Target, a gammaproteobacterial GDP-mannose pyrophosphatase: MSYIQRKAIYQGHIVDVGLETFQPEGHEPFEFEIVRHPGGAAVVALNEQNQVCLLRQYRPAVNGWIWEIPAGKIDFEEPPRQTAERELQEEVGLQANDWDDLGDMFSSPGFCNEIVSLYLARTLTQGAHNREPHELMEVHWVDFSTALEWAQSNKIRDAKTVIALYRSQALL

Starting binder, an 80-residue helical miniprotein: RRRLDRADEIFRRLLALLRRARAGDSTGIIDAVEAAFDDLAEARVLSPSGYYRVAWKIADQLSGEDAQELRDLTQRREYV

Computed backbone of the complex, before any changes:
């Protein structure tokens, strides 16, 4: 392990920014700006009509409405699959009986330690959602083949969504 | 399915070790984390990164050479 120390700069609601010192074996020490993030989990929810649940969601960081699979920040000390399960219920009102592990991803490892765990969820049942009043999102059911075309054609630009859609394809 | 239930169980074992470390009980923790990593590999968990992050949090509760040993173990398991 090459990490040595951290000097905190900004601790916000979502991000924790610091200057961190590293010295990999055989190298001179250096400082690097690091954003620490608790991590996330995301889910491709696929119904029996082969449609995927996509959210059209407003994201201030890109000043726009983008296509994303349901996802959430890990707020609890819980397995990442349970985060995905909870967020699917909260955002869309769905429960799923069949879960597959799609691996994980680094979001922006050049400066941020966020890891997103990815899942495929099938055998869905619909219940009530529990969205917060300030969540700006629309729920859409899109044919899986169409969602893949959107990933291919840059209509979907959210990395976790593109990755999870392609990884799901191998299991279908 | 049952494989993901096993993965969740392994994660909870790591969380229990984190709670022990926070309480100042480091007895056998590195060996127990290594056993959990072995079980992850045996279960063929594809998304193990969150599990490694719990191990990093455990190492942050340890001192001196034990902390470094656990960080080195975790890095070796995460990066081939």
């Amino acid at each position: 392990m090459s990490y040595i120390q951290r000097k905190a700069i900004y601790q916000g609601h979502i991000v924790d920014v610091g200057l961190e010192t590293f010295q990999p074996e055989g190298h001179e020490p250096f400082e690097f700006e690091i954003v620490r993030h608790p991590g996330g989990a995301a889910v491709v929810a696929l119904n029996e009509q082969n449609q995927v649940c996509l959210l059209r969601q407003y994201r201030p960081a890109v000043n726009g409405w983008i296509w994303e699979i349901p996802a959430g920040k890990i707020d609890f000390e819980e397995p990442p699959r349970q985060t995905a399960e909870r967020e699917l219920q909260e955002e869309v009102g769905l429960q799923a009986n069949d879960w597959d592990d799609l691996g994980d991803m680094f979001s922006s490892p050049g400066f941020c330690n966020e890891i997103v765990s990815l899942y495929l969820a099938r055998t869905l049942t619909q219940g009530a959602h529990n969205r917060e009043p300030h969540e700006l999102m629309e729920v859409h059911w899109v044919d899986f083949s169409t969602a893949l075309e959107w990933a291919q054609s840059n209509k979907i630009r959210d990395a976790k969504t593109v990755i999870a859609l392609y990884r799901s394809q191998a299991l279908l | 399915r049952r494989r993901l239930d096993r993965a969740d169980e392994i994660f909870r074992r790591l969380l229990a070790l984190l709670r022990r470390a926070r309480a100042g009980d480091s007895t056998g923790i590195i060996d127990a984390v290594e056993a959990a990593f072995d079980d992850l590999a045996e279960a063929r968990v594809l998304s193990p990164s969150g599990y490694y992050r719990v191990a990093w949090k455990i190492a942050d509760q340890l001192s001196g050479e034990d902390a470094q040993e656990l960080r080195d173990l975790t890095q070796r398991r995460e990066y081939v």

The binder's first helix lies along target residues Glu77 to Arg81. A binder loop and the third helix meet the target strand carrying Asp101 and Asp104, along with nearby Ile115, while the fourth helix reaches the target's amino terminus.

Every structure and outcome here is predicted, and none is measured. Each variant alters the working design, the best so far. Replaced residues are always the binder's, and their contact partners the target's.

Does asparagine in place of Arg53, which touches Ile115 and hydrogen-bonds to the Asn113 backbone, strengthen the binder's hold?

Prediction: No, binding weakens. Asparagine only grazes Ile115 and loses the hydrogen bond, probably because it is too short.

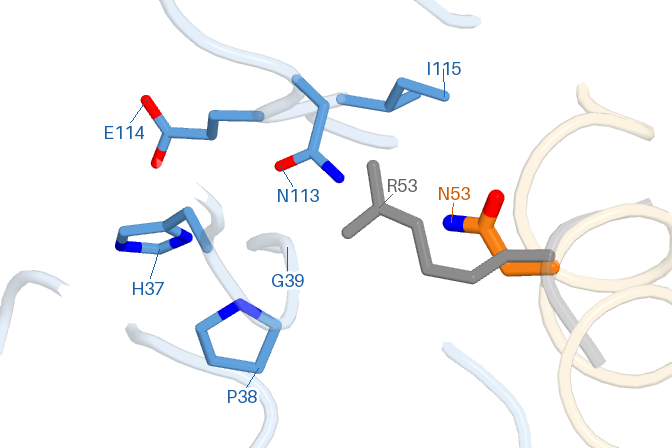
Asparagine in place of Arg53 near target Asn113 and Ile115, with the old side chain gray, the new orange and target residues blue. These views use one predicted model apiece and draw its polar contacts as dashes; the text goes by what most predictions agree on, which may be fewer bonds.

I need a binder at least as good as the working design. Do phenylalanine, glutamine, alanine and histidine in place of Leu46, Arg53, Gln68 and Arg71, respectively, clear that bar? Leu46 contacts Asp101, Arg53 contacts Asn113 and Ile115, and the others meet Met1.

Prediction: No, the variant falls short. Phe46 adds Leu102 and Gly103 contacts and His71 keeps Met1, but hydrogen bonds from positions 53 and 68 disappear, perhaps outweighing the gain.

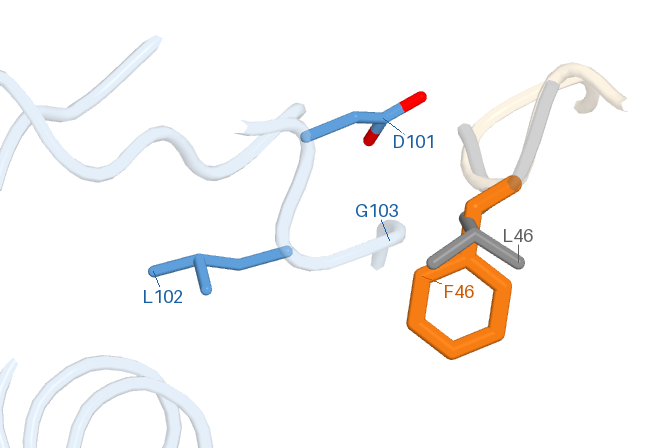
Phenylalanine in place of Leu46, beside target Asp101, Leu102 and Gly103.

Can a variant with arginine in place of Leu15, which rests against Glu77, out-bind the working design?

Prediction: No, it falls short. Arg15 keeps the contact and adds a salt bridge to Glu77, so the contacts leave the loss unexplained.

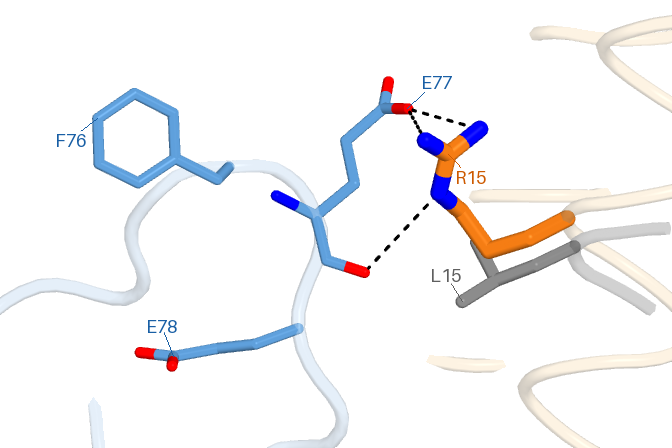
Arginine in place of Leu15, beside target Glu77.

Where does a variant land with glutamate in place of Leu46 and leucines in place of Arg22, Gln68 and Arg71? Leu46 touches Asp101, Arg22 pairs with Glu77, and the others meet Met1.

Prediction: Below the working design. The leucines give up the salt bridge and the Met1 contacts. Glu46 keeps the backbone hydrogen bond to Asp101, but the two acids may repel each other.

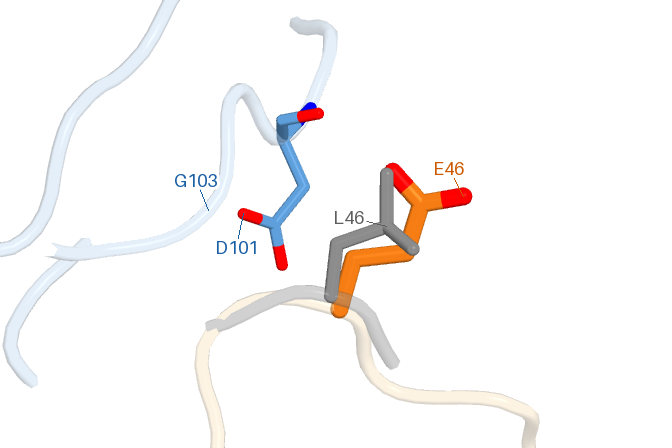
Glutamate in place of Leu46, beside target Asp101 and Gly103.

What is the effect of phenylalanine, lysine, histidine and alanine in place of Arg3, Ser47, Arg53 and Gln68? Arg3 grazes Asp101, while Ser47 hydrogen-bonds to it and nestles against Gly103 and Asp104. Arg53 and Gln68 bond to the Asn113 and Met1 backbones.

Prediction: Strongly unfavourable, with no reliable bound arrangement. Lysine may not fit serine's snug place against the strand, though no replacement can be singled out.

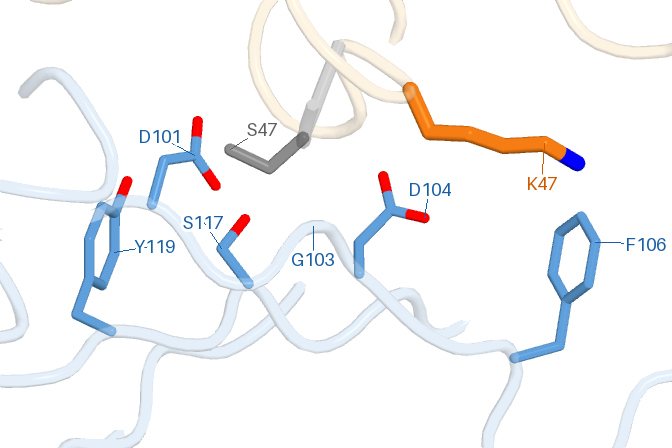
Lysine in place of Ser47, near target Asp101, Gly103 and Asp104.

Does lysine in place of Leu46, the loop residue that touches Asp101 and bonds to it through its backbone, strengthen the hold?

Prediction: Yes, binding strengthens, and this becomes the working design. The contacts are unchanged, but a positive charge plausibly suits the acidic Asp101.

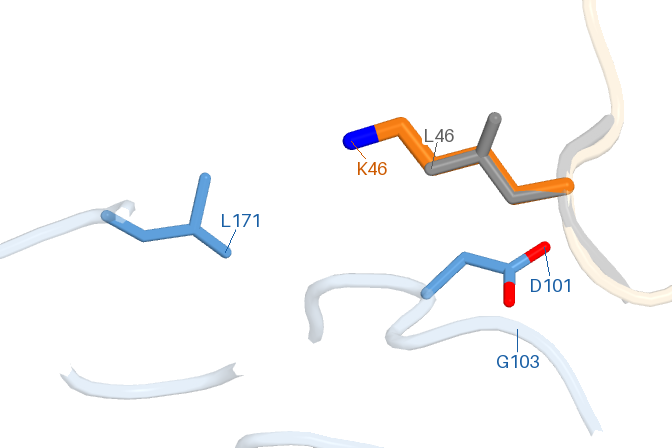
Lysine in place of Leu46, beside target Asp101.

Is a variant with valine, tyrosine, asparagine and tyrosine in place of Arg12, Leu15, Lys46 and Arg71 at least as good as the working design? Arg12 contacts Pro79 and Gln82, and the others touch Glu77, Asp101 and Met1, respectively.

Prediction: No, it misses that bar. Tyr15 keeps Glu77 and Asn46 adds a hydrogen bond to Asp101, but Val12 and Tyr71 only brush Pro79 and Met1. Those thinner contacts, or the lost charge at position 46, may be responsible.

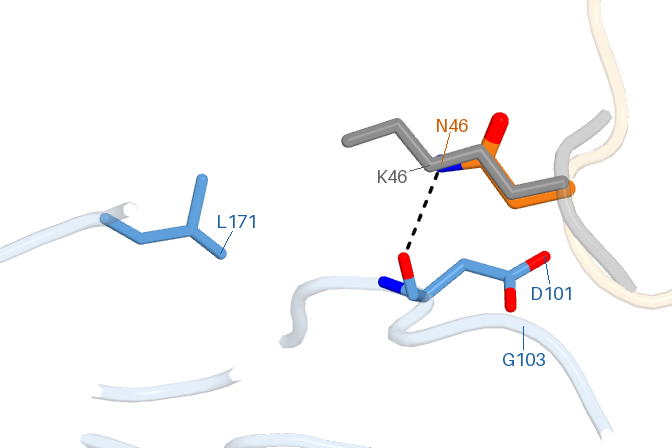
Asparagine in place of Lys46, beside target Asp101.

Can a variant with asparagine in place of Gly50, which has no lasting target contact from the third helix, out-bind the working design?

Prediction: Yes, it can, and it is carried forward. Asn50 fits against Ile74 and Ile115 and hydrogen-bonds to Ser117 and the Ile115 backbone. Its amide appears to fill unused space while finding polar partners.

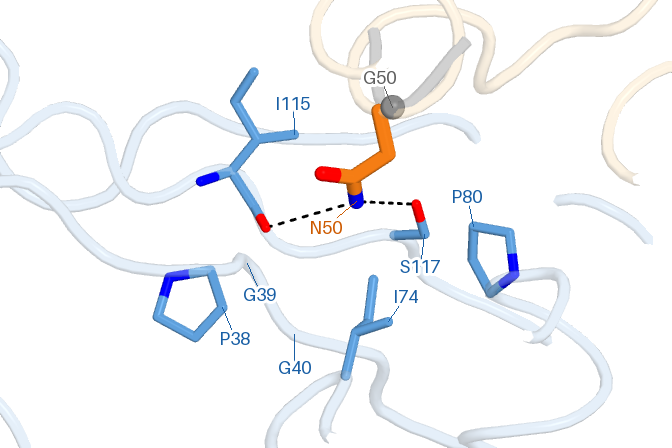
Asparagine in place of Gly50, among target Ile74, Ile115 and Ser117.

Where does the binder land with glutamine in place of Arg53, which now contacts only Ile115?

Prediction: On par with the working design, which stays. Glutamine seems long enough to preserve the Ile115 contact, suggesting that reach matters more here than charge.

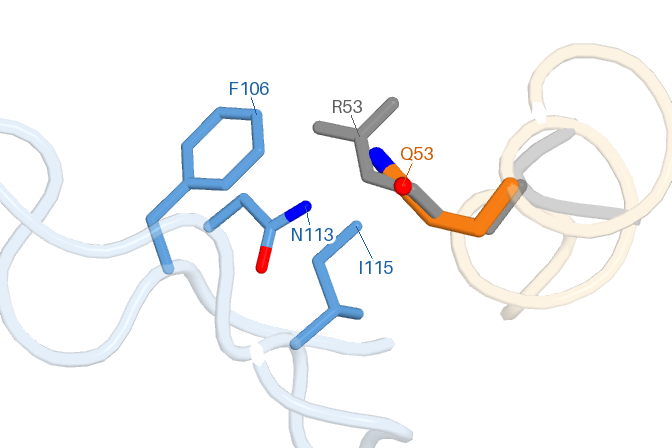
Glutamine in place of Arg53, near target Asn113 and Ile115.

How is binding affected by leucine, lysine, isoleucine and methionine in place of Arg22, Arg53, Asp60 and Glu78? The arginines contact Glu77 and Ile115, while the acids skim Arg36 and Phe106.

Prediction: Unfavourably. Lys53 bonds to the His37 and Asn113 backbones, Ile60 meets Tyr3 and Met78 meets Phe106, but Leu22 loses the Glu77 salt bridge. That loss may contribute, and added contacts evidently guarantee nothing.

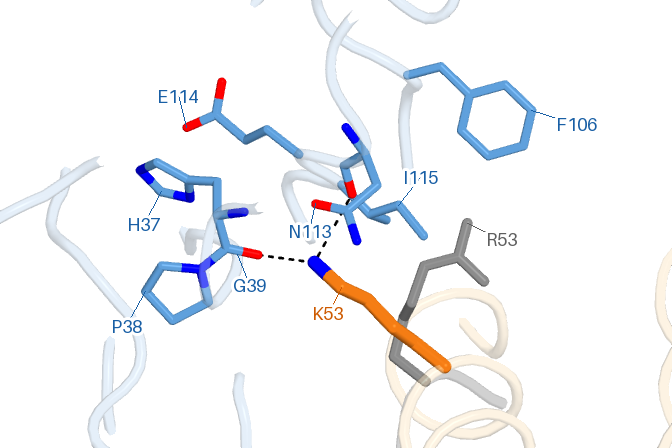
Lysine in place of Arg53, near target His37, Asn113 and Ile115.

Do lysine, tyrosine, asparagine and glutamate in place of Leu4, Asp8, Arg53 and Arg71 strengthen the hold? Leu4 lies against Arg81 and Trp99 to Asp101, Asp8 touches Pro79 and pairs with Arg81, and the binder's arginines meet Ile115 and Tyr3.

Prediction: No, binding is far weaker, and no dependable complex emerges. Removing Arg81's acidic partner while placing lysine nearby is a possible cause, though not tested separately.

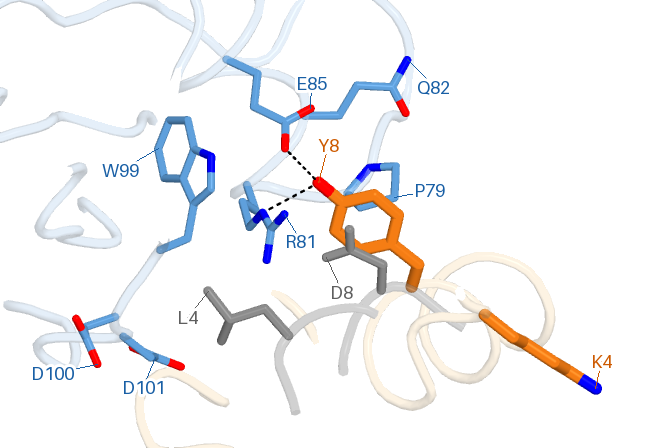
Tyrosine in place of Asp8 and lysine in place of Leu4, near target Arg81 and Trp99.

I need to match or beat the working design. Do tryptophan, tyrosine, glycine and glutamine in place of Phe11, Arg12, Ser49 and Arg53 manage that? Phe11 covers Glu78 to Pro80, Arg12 contacts Pro79 and Gln82, Ser49 bonds to Asp104, and both Ser49 and Arg53 touch Ile115.

Prediction: Yes, the variant surpasses it, and all four replacements are kept. Trp11 additionally reaches Ile74 and hydrogen-bonds to the Glu77 and Glu78 backbones. Tyr12 rests on Pro79, Gly49 retains only its backbone bond to Asp104, and Gln53 bonds to Asn113. Tryptophan's larger ring and NH donor may help, but its share is not isolated.

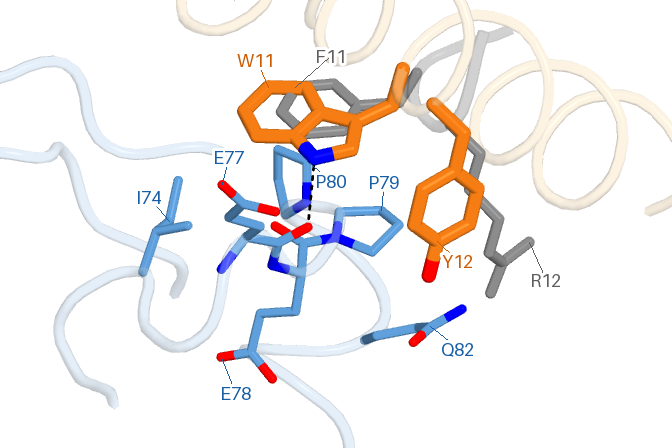
Tryptophan in place of Phe11 and tyrosine in place of Arg12, near target Ile74 and Glu77 to Pro80.

Can a variant with proline in place of Ala16, a first-helix residue without a stable partner, out-bind the working design?

Prediction: No, it ties and is not kept. Pro16 also stays off the target, and nearby contact shifts apparently matter little.

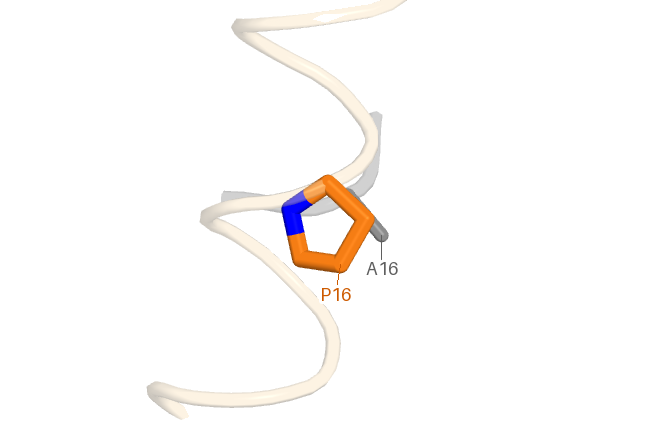
Proline in place of Ala16, with no target residue close enough to draw.

Where does the binder land with tyrosine in place of Trp56, which makes no persistent contact from the third helix?

Prediction: Level with the working design, which stays. Tyrosine likewise finds no partner, probably explaining the tie.

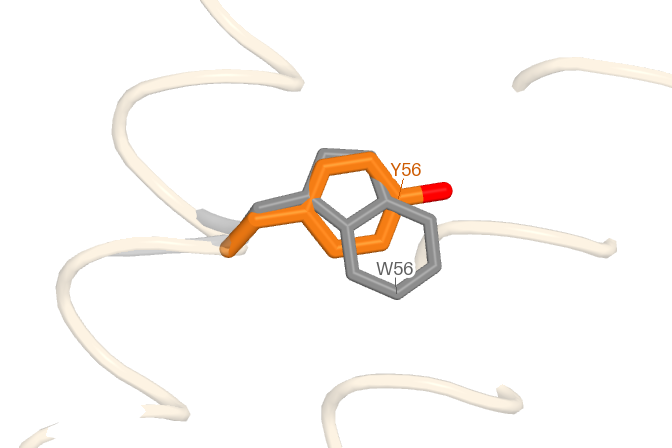
Tyrosine in place of Trp56, with no target residue close enough to draw.

What is the effect of phenylalanine in place of Val54, another third-helix residue without a regular partner?

Prediction: Unfavourable, as binding suffers. Phe54 does not engage the target either. Its bulk might disturb the binder's own packing, but the contacts offer no clear explanation.

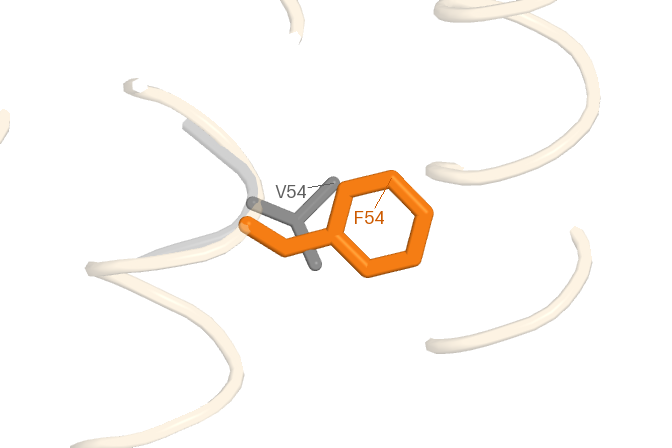
Phenylalanine in place of Val54, with no target residue close enough to draw.

The best design carries Trp11, Tyr12, Lys46, Gly49, Asn50 and Gln53, and is predicted to bind far better than the start, with a confidently modelled interface: RRRLDRADEIWYRLLALLRRARAGDSTGIIDAVEAAFDDLAEARVKSPGNYYQVAWKIADQLSGEDAQELRDLTQRREYV

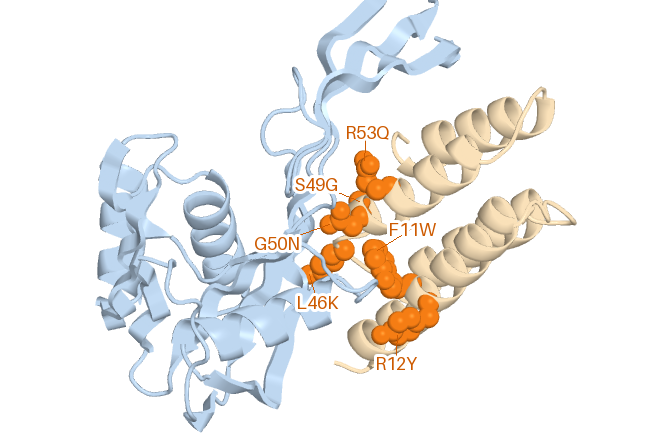
The final complex, with the target pale blue, the binder pale orange and side chains that differ from the start as orange spheres.

What does this target want from a binder?

On the first helix, the predictions favour aromatic side chains at positions 11 and 12 around target Pro79, hydrophobic Leu4 against target Trp99, and acidic Asp8 facing target Arg81. Along the target's Asp101 to Asp104 strand, they favour backbone hydrogen bonds, a positive residue at binder position 46 and small ones at 47 and 49. Near target Ile115, they favour asparagine at 50 and the reach of glutamine or arginine at 53. Binder Lys46 and Asn50 have the clearest support, since each improves predicted binding alone.

The predictions disfavour binder Asn53, Arg15 and Phe54. Less certainly, because other replacements accompany them, they argue against an acid at 46, a long side chain at 47, and giving up Leu4 and Asp8.